User: How can a binder grip a site where greasy side chains and an exposed strand edge lie among many acidic groups? The target is a Regulator of ribonuclease activity B domain-containing protein from Cellvibrio, and the binder is a nanobody, numbered sequentially rather than by an antibody scheme.

Target: MEFPNDDDGGLLQMLHEHGIDLTAPMDLEFGVHCPDEATALQIETALQAAGYKAHALYDEGDLEEGEVMTAENEESWPFWAVVVFINMVPEYHEIQRIQAHLNELAGPLGGKSDGWGAVIE

Starting binder: QVQLQESGGGLVQAGGSLRLSCAASGFTISTYVMGWYRQAPGKEREFVAAIISKSSILYADSVKGRFTISRDNAKNTVYLQMNSLKPEDTAVYYCAASSAKDPDSPDYWGQGTQVTVSS

Structure prediction before any mutation:
Amino acid sequence: MEFPNDDDGGLLQMLHEHGIDLTAPMDLEFGVHCPDEATALQIETALQAAGYKAHALYDEGDLEEGEVMTAENEESWPFWAVVVFINMVPEYHEIQRIQAHLNELAGPLGGKSDGWGAVIE
Amino acid sequence: QVQLQESGGGLVQAGGSLRLSCAASGFTISTYVMGWYRQAPGKEREFVAAIISKSSILYADSVKGRFTISRDNAKNTVYLQMNSLKPEDTAVYYCAASSAKDPDSPDYWGQGTQVTVSS
């Protein structure tokens, strides 16, 4: 089975190679990165109003002890997010559509959809 | 030359935490699927977690909710934060890099770091 050569296709390829039945529904988690707590709560509310199971959370990040936030280590900063839980068939175009819809709803509030994940085995 | 260097392993009591790091040199991790695997004595190596992007992540069921994989592209480093450790988490932990087209066949492996969780 061939998948598109992008991040979503790569995740689907991993699921397939781990023996996951991609024709059956499974639990997926979509992430929305938020600039601060107030925005995360607004985005949570907006996504819930649109029918999503969404929860704001705080990720403590990966800065090492004594390390300070700089532009060069931004990926390790603590951050606020909204996680969206969806039980669905992990079909490539539907996954793309959901991420686009999350961006449409969260974008005006300063949020950005930044991927999805699953639990395997 | 390509190298993956793990660090952060050690001895910890059950319920404790450890943070593993994997520094890559000779290639850019942002174009790879980065992963953690572990091998306990007498067992086959098993998948722990993989990351393609900030939120594009897979976890083994046995570690979901306790372990967090992450990366810092500017440092060319992947992390594994391990919380609520159990004796069954005792293993040598390996960092690995795979192409997206063959993610279960890593191109590169680290040397491994020992994690020991005592009762």

Advisor: It has to match shape, backbone hydrogen bonds and charge together. Here the binder's CDR2 pairs with the target strand from D114 to I120, while its CDR3 lies against the helix carrying target M14 and E17. The structures are modelled, so every effect on binding is a prediction.

User: Is the binder edit D104S harmful or helpful?

Advisor: Very helpful, the predictions say. Aspartate holds a negative charge beside target E17. Serine keeps the backbone hydrogen bond to that glutamate and adds a side-chain bond, probably turning repulsion into attraction. This mutant becomes the running best.

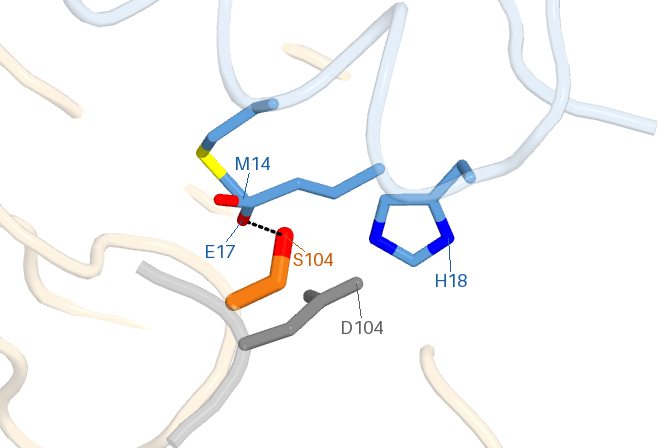
D104S beside target M14, E17 and H18, with the old side chain gray, the new one orange and target residues blue. The close-ups each come from a single predicted structure, whose polar contacts are dashed; the text follows the consensus of the predictions, so the two can differ.

User: Is K54H with S104Y bad news for binding?

Advisor: Yes, very bad news for predicted binding. Histidine still rests on target F79 but lacks the lysine's hydrogen bond to the backbone of target E75. Tyrosine reaches target H18 but gives up the serine's side-chain bond to E17. Either loss could matter, and neither edit is kept.

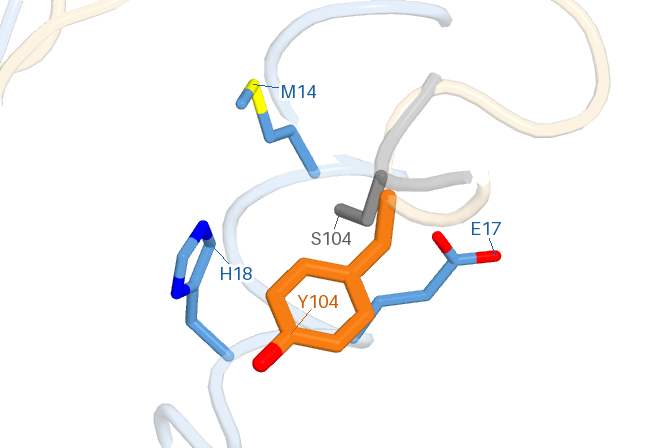
S104Y with target M14, E17 and H18.

User: What do A50V and L58I together do to affinity?

Advisor: They lower it in the model. Valine touches target M14, as alanine does. Isoleucine keeps the leucine's contacts with target L11, M14, L15 and I120 but loses A118. Branching near the backbone may fit this hydrophobic patch less well, though the blame cannot be divided between the edits.

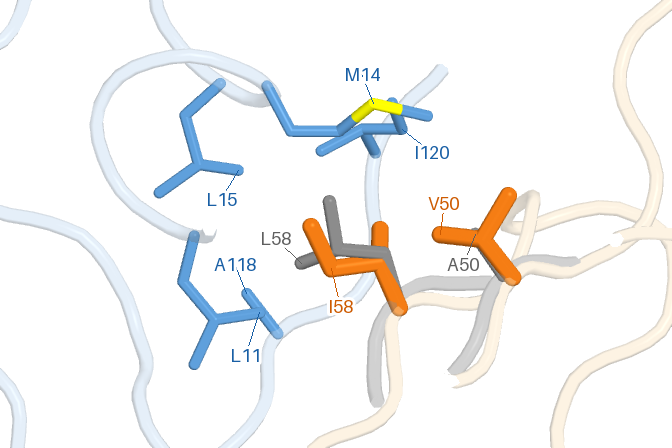
L58I and A50V among target L11, M14, L15, A118 and I120.

User: Is L58Y with Y59L harmful or helpful?

Advisor: Very harmful, by prediction, and the mutant has no reliable placement on the target. In the running best, binder L58 fills the hydrophobic patch and Y59 bonds through its backbone to target A118 and I120. Leucine could make those bonds too, so crowding by the new tyrosine is a plausible but unproven cause.

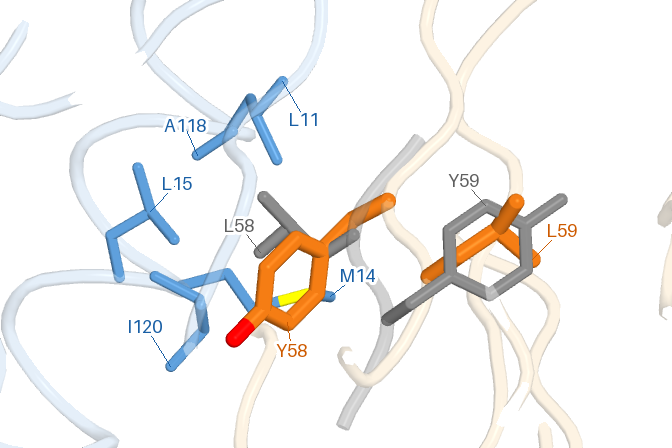
L58Y and Y59L with target L11, M14, L15, A118 and I120.

User: Is K54R plus S104D bad news?

Advisor: Yes, expected binding is far weaker. Arginine contacts target H33 in place of the lysine's E75 and F79. Aspartate gains a hydrogen bond to target H18 but returns a negative charge to the vicinity of E17. Since this reverses D104S, repulsion probably contributes.

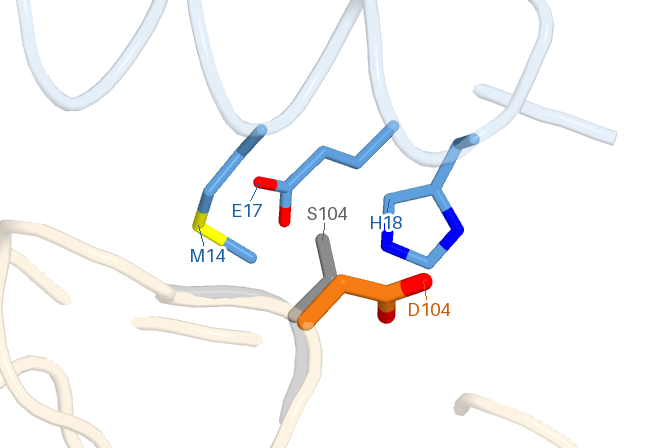
S104D near target M14, E17 and H18.

User: What does I57P do to affinity?

Advisor: It lowers predicted affinity sharply, leaving no trustworthy bound arrangement. Binder I57 pairs its backbone with target W116 and A118. Proline has no amide hydrogen to donate and restricts the backbone's shape, so it probably breaks the strand pairing.

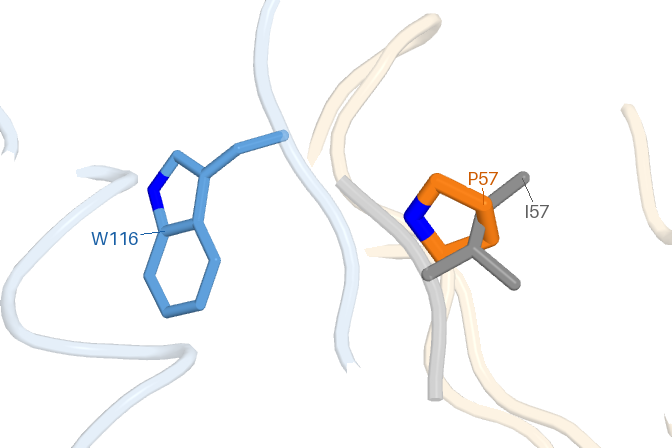
I57P beside target W116.

User: Is S55G harmful or helpful?

Advisor: Neither, according to the model, so serine stays. Glycine loses the hydrogen bonds to target D114 and W116 and only grazes D114, while binder S53 gains a bond to target D7. The serine's bonds seem dispensable or compensated.

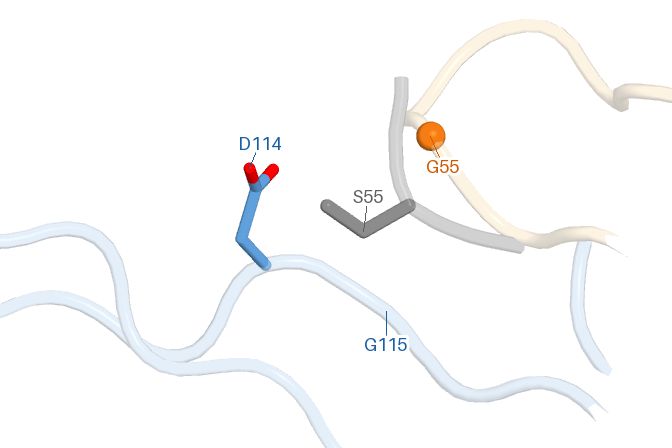
S55G with target D114 and G115.

User: Is S104Y alone bad news for binding?

Advisor: Yes, the predicted loss is large even without K54H. Tyrosine again leans on target H18 and forfeits the side-chain bond to E17. Removing the charge seems insufficient here: the position appears to suit a small hydrogen-bond donor.

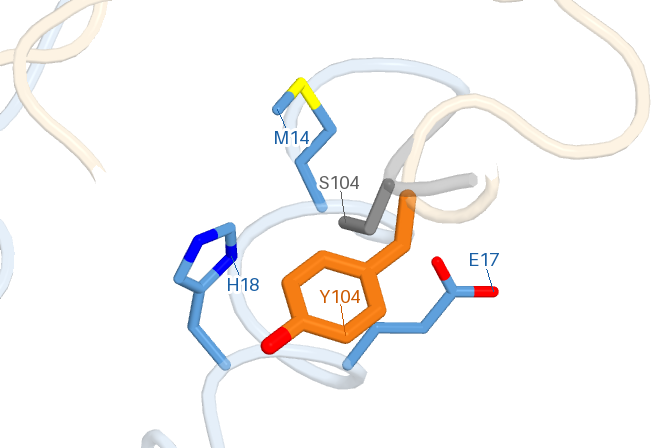
S104Y alongside target M14, E17 and H18.

User: What does S55K do to affinity?

Advisor: It lowers the computed affinity. Lysine lies against target F79 and D114 without forming a salt bridge, and the serine's hydrogen bonds disappear. Glycine loses those harmlessly, so bulk is the likelier problem, especially as binder I52 shifts from target D7 and G10 to M14.

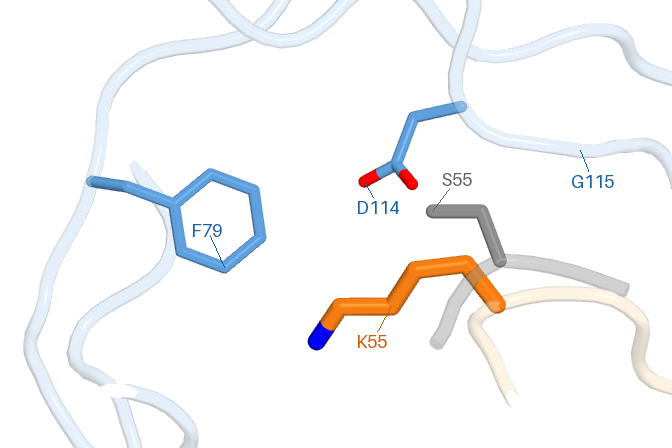
S55K with target F79, D114 and G115.

User: Is S99D with A100V harmful or helpful?

Advisor: Helpful, in the prediction. Binder position 99 has no lasting target contact either way. At 100, alanine brushes target N5 and Q13, whereas valine brushes D6, D7, G10 and Q13. Binder P103 also gains contact with target G10. CDR3 may sit more snugly, though such light contacts explain little. Both edits join the running best.

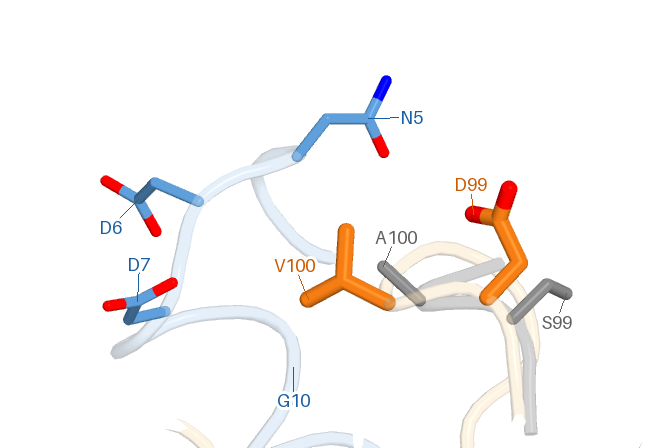
A100V and S99D near target N5, D6, D7 and G10.

User: Is S56D with P103A bad news?

Advisor: Yes, modelled binding is much weaker. Where serine only skims the target, aspartate touches target L11 and bonds to the W116 backbone, but brings its charge close to D7 and D8. Alanine swaps the proline's packing against target Q13 for a backbone bond, and binder S104 loses a hydrogen bond to target E17. Repulsion, a looser CDR3 or both could be responsible.

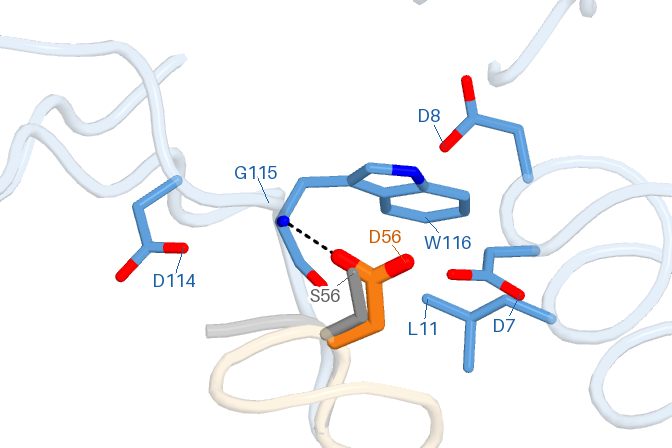
S56D among target D7, D8, L11, D114, G115 and W116.

User: What does S56I do to affinity?

Advisor: Nothing meaningful; predicted affinity holds steady. Isoleucine makes fuller contact than serine, against target D7, L11 and W116, but binder L58 loses target L15 and binder P103 loses target G10. The changes may cancel, and serine stays.

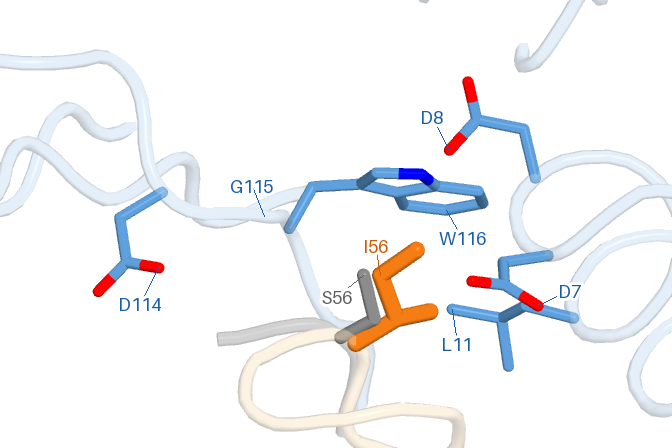
S56I among target D7, D8, L11, D114, G115 and W116.

User: Is P103H harmful or helpful?

Advisor: Harmful, the model suggests. Proline nestles against target G10, Q13 and M14, whereas histidine hardly reaches Q13 and E17. Binder K101 also loses its backbone bond to target Q13. The compact, rigid proline probably both fits the helix and shapes the loop.

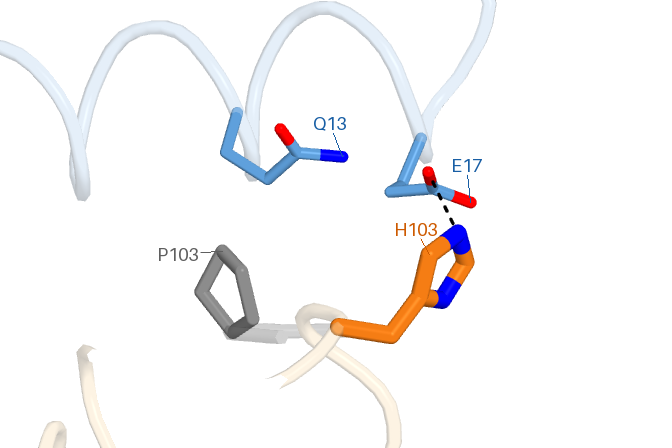
P103H with target Q13 and E17, the old binder laid onto the new pose.

User: Is I57T bad news for binding?

Advisor: No, the prediction is neither good nor bad, and isoleucine stays. Threonine keeps the backbone bonds to target W116 and A118, although binder K64 loses its salt bridge to target E29. Set beside I57P, this suggests that the backbone matters more here than the side chain.

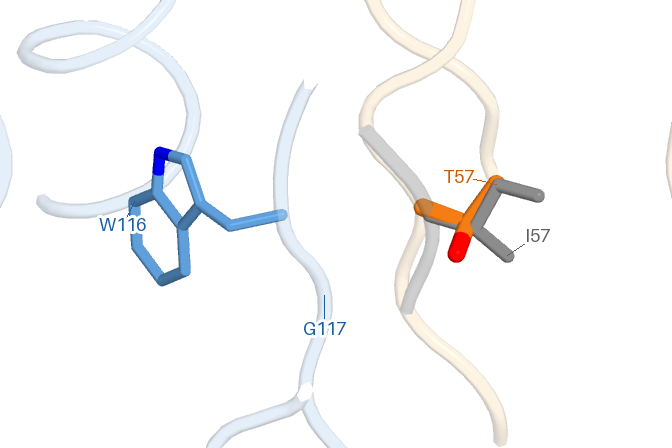
I57T beside target W116 and G117.

User: What does V33L do to affinity?

Advisor: It raises predicted affinity. In the binder's CDR1, valine scarcely reaches target M14, while the longer leucine presses against it, and binder F47 joins in. Better burial of the methionine probably outweighs a lost backbone bond between binder I57 and target W116, and the approach of binder D61 to the like-charged target E121. The running best takes on V33L.

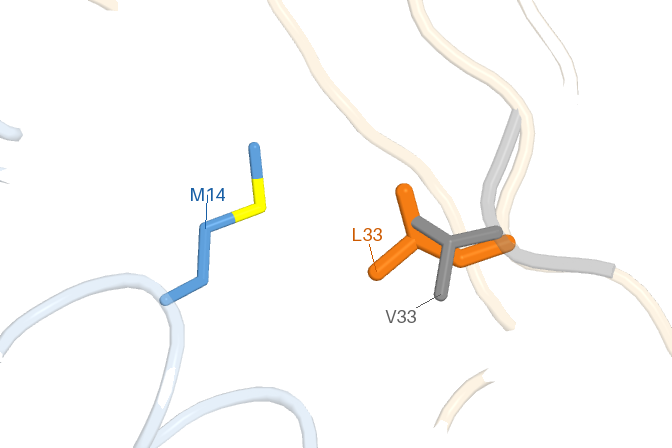
V33L beside target M14.

User: Is D102N harmful or helpful?

Advisor: Neither, as computed, so aspartate stays. Asparagine removes a negative charge near target E17 but only brushes Q13. Unlike D104S, it gains no hydrogen bond, which may explain the difference.

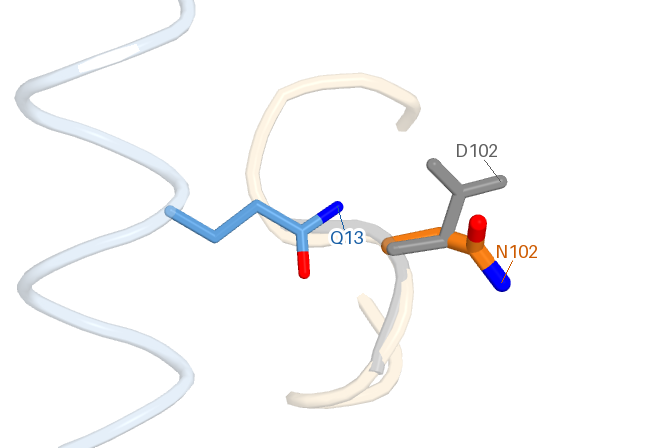
D102N near target Q13.

User: Is L58V bad news?

Advisor: Yes, binding is predicted to weaken. Valine keeps target L15 and I120 but loses L11, M14 and A118, and binder L33 also slips off target M14. Valine seems too short to span the patch between helix and strand.

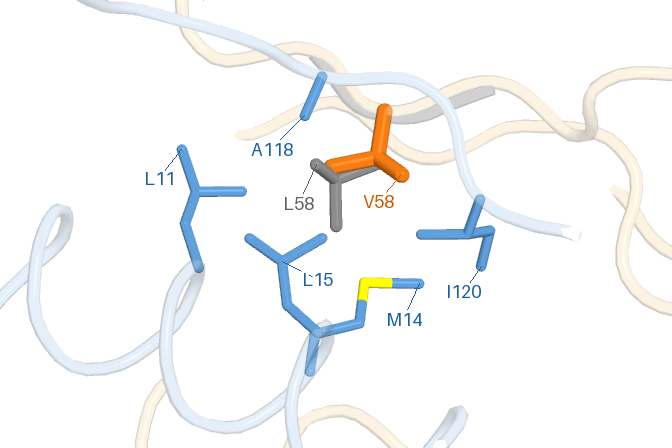
L58V with target L11, M14, L15, A118 and I120.

User: What do L33Q and L58R together do to affinity?

Advisor: They lower expected affinity greatly, and no dependable complex emerges. Both leucines touch target M14 in the running best. Burying an amide and a charge there would probably be costly, but the edits cannot be judged separately.

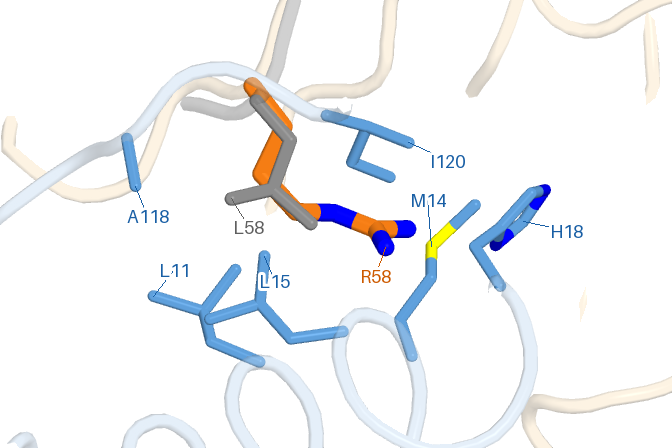
L58R with target L11, M14, L15, H18, A118 and I120, the mutant laid onto the earlier design's pose.

User: Is V100A harmful or helpful?

Advisor: Harmful, by prediction, so valine stays. Alanine grazes target G10 and Q13 but loses the valine's light touch on D6 and D7. Because binder D99 is unchanged, this isolates a benefit from valine, although these faint contacts hardly explain it.

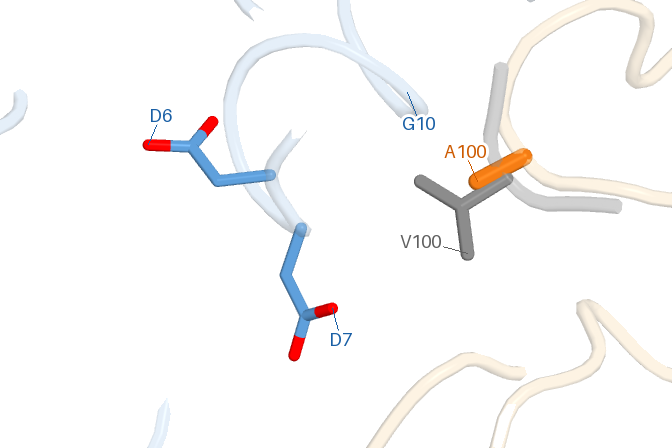
V100A near target D6, D7 and G10.

User: Which design is best overall?

Advisor: The one carrying V33L, S99D, A100V and D104S, which is predicted to bind far better than the start.

Its sequence: QVQLQESGGGLVQAGGSLRLSCAASGFTISTYLMGWYRQAPGKEREFVAAIISKSSILYADSVKGRFTISRDNAKNTVYLQMNSLKPEDTAVYYCAASDVKDPSSPDYWGQGTQVTVSS

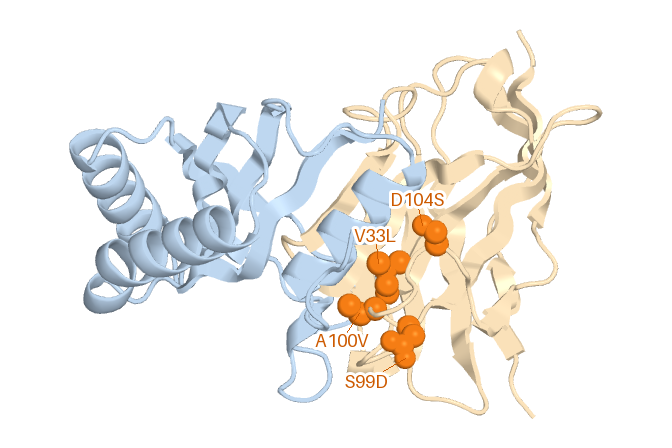
The whole final complex, target pale blue and binder pale orange, with side chains that differ from the start as orange spheres.

User: What does this target want from a binder?

Advisor: The predictions favor a well-fitted hydrophobic cluster beside a paired strand. Binder L58 spans target L11, M14, L15, A118 and I120, while binder L33, F47, A50 and P103 surround target M14. The backbones of binder residues 55, 57, 59 and 61 pair with the target strand, with glycine tolerated at 55, isoleucine at 56 and threonine at 57.

In CDR3, they favor valine at 100, proline at 103 and a small, neutral hydrogen-bond donor at 104, facing target E17. Binder R19, K64 and K75 form modelled salt bridges with target D62, E29 and E67, though no edit tests those positions directly.

They argue against proline at binder position 57, lysine at 55, a shorter side chain at 58, and aspartate or tyrosine at 104. Less directly, the paired edits also warn against bulky or polar groups in the hydrophobic cluster, and against an acid at 56, near target D7 and D8.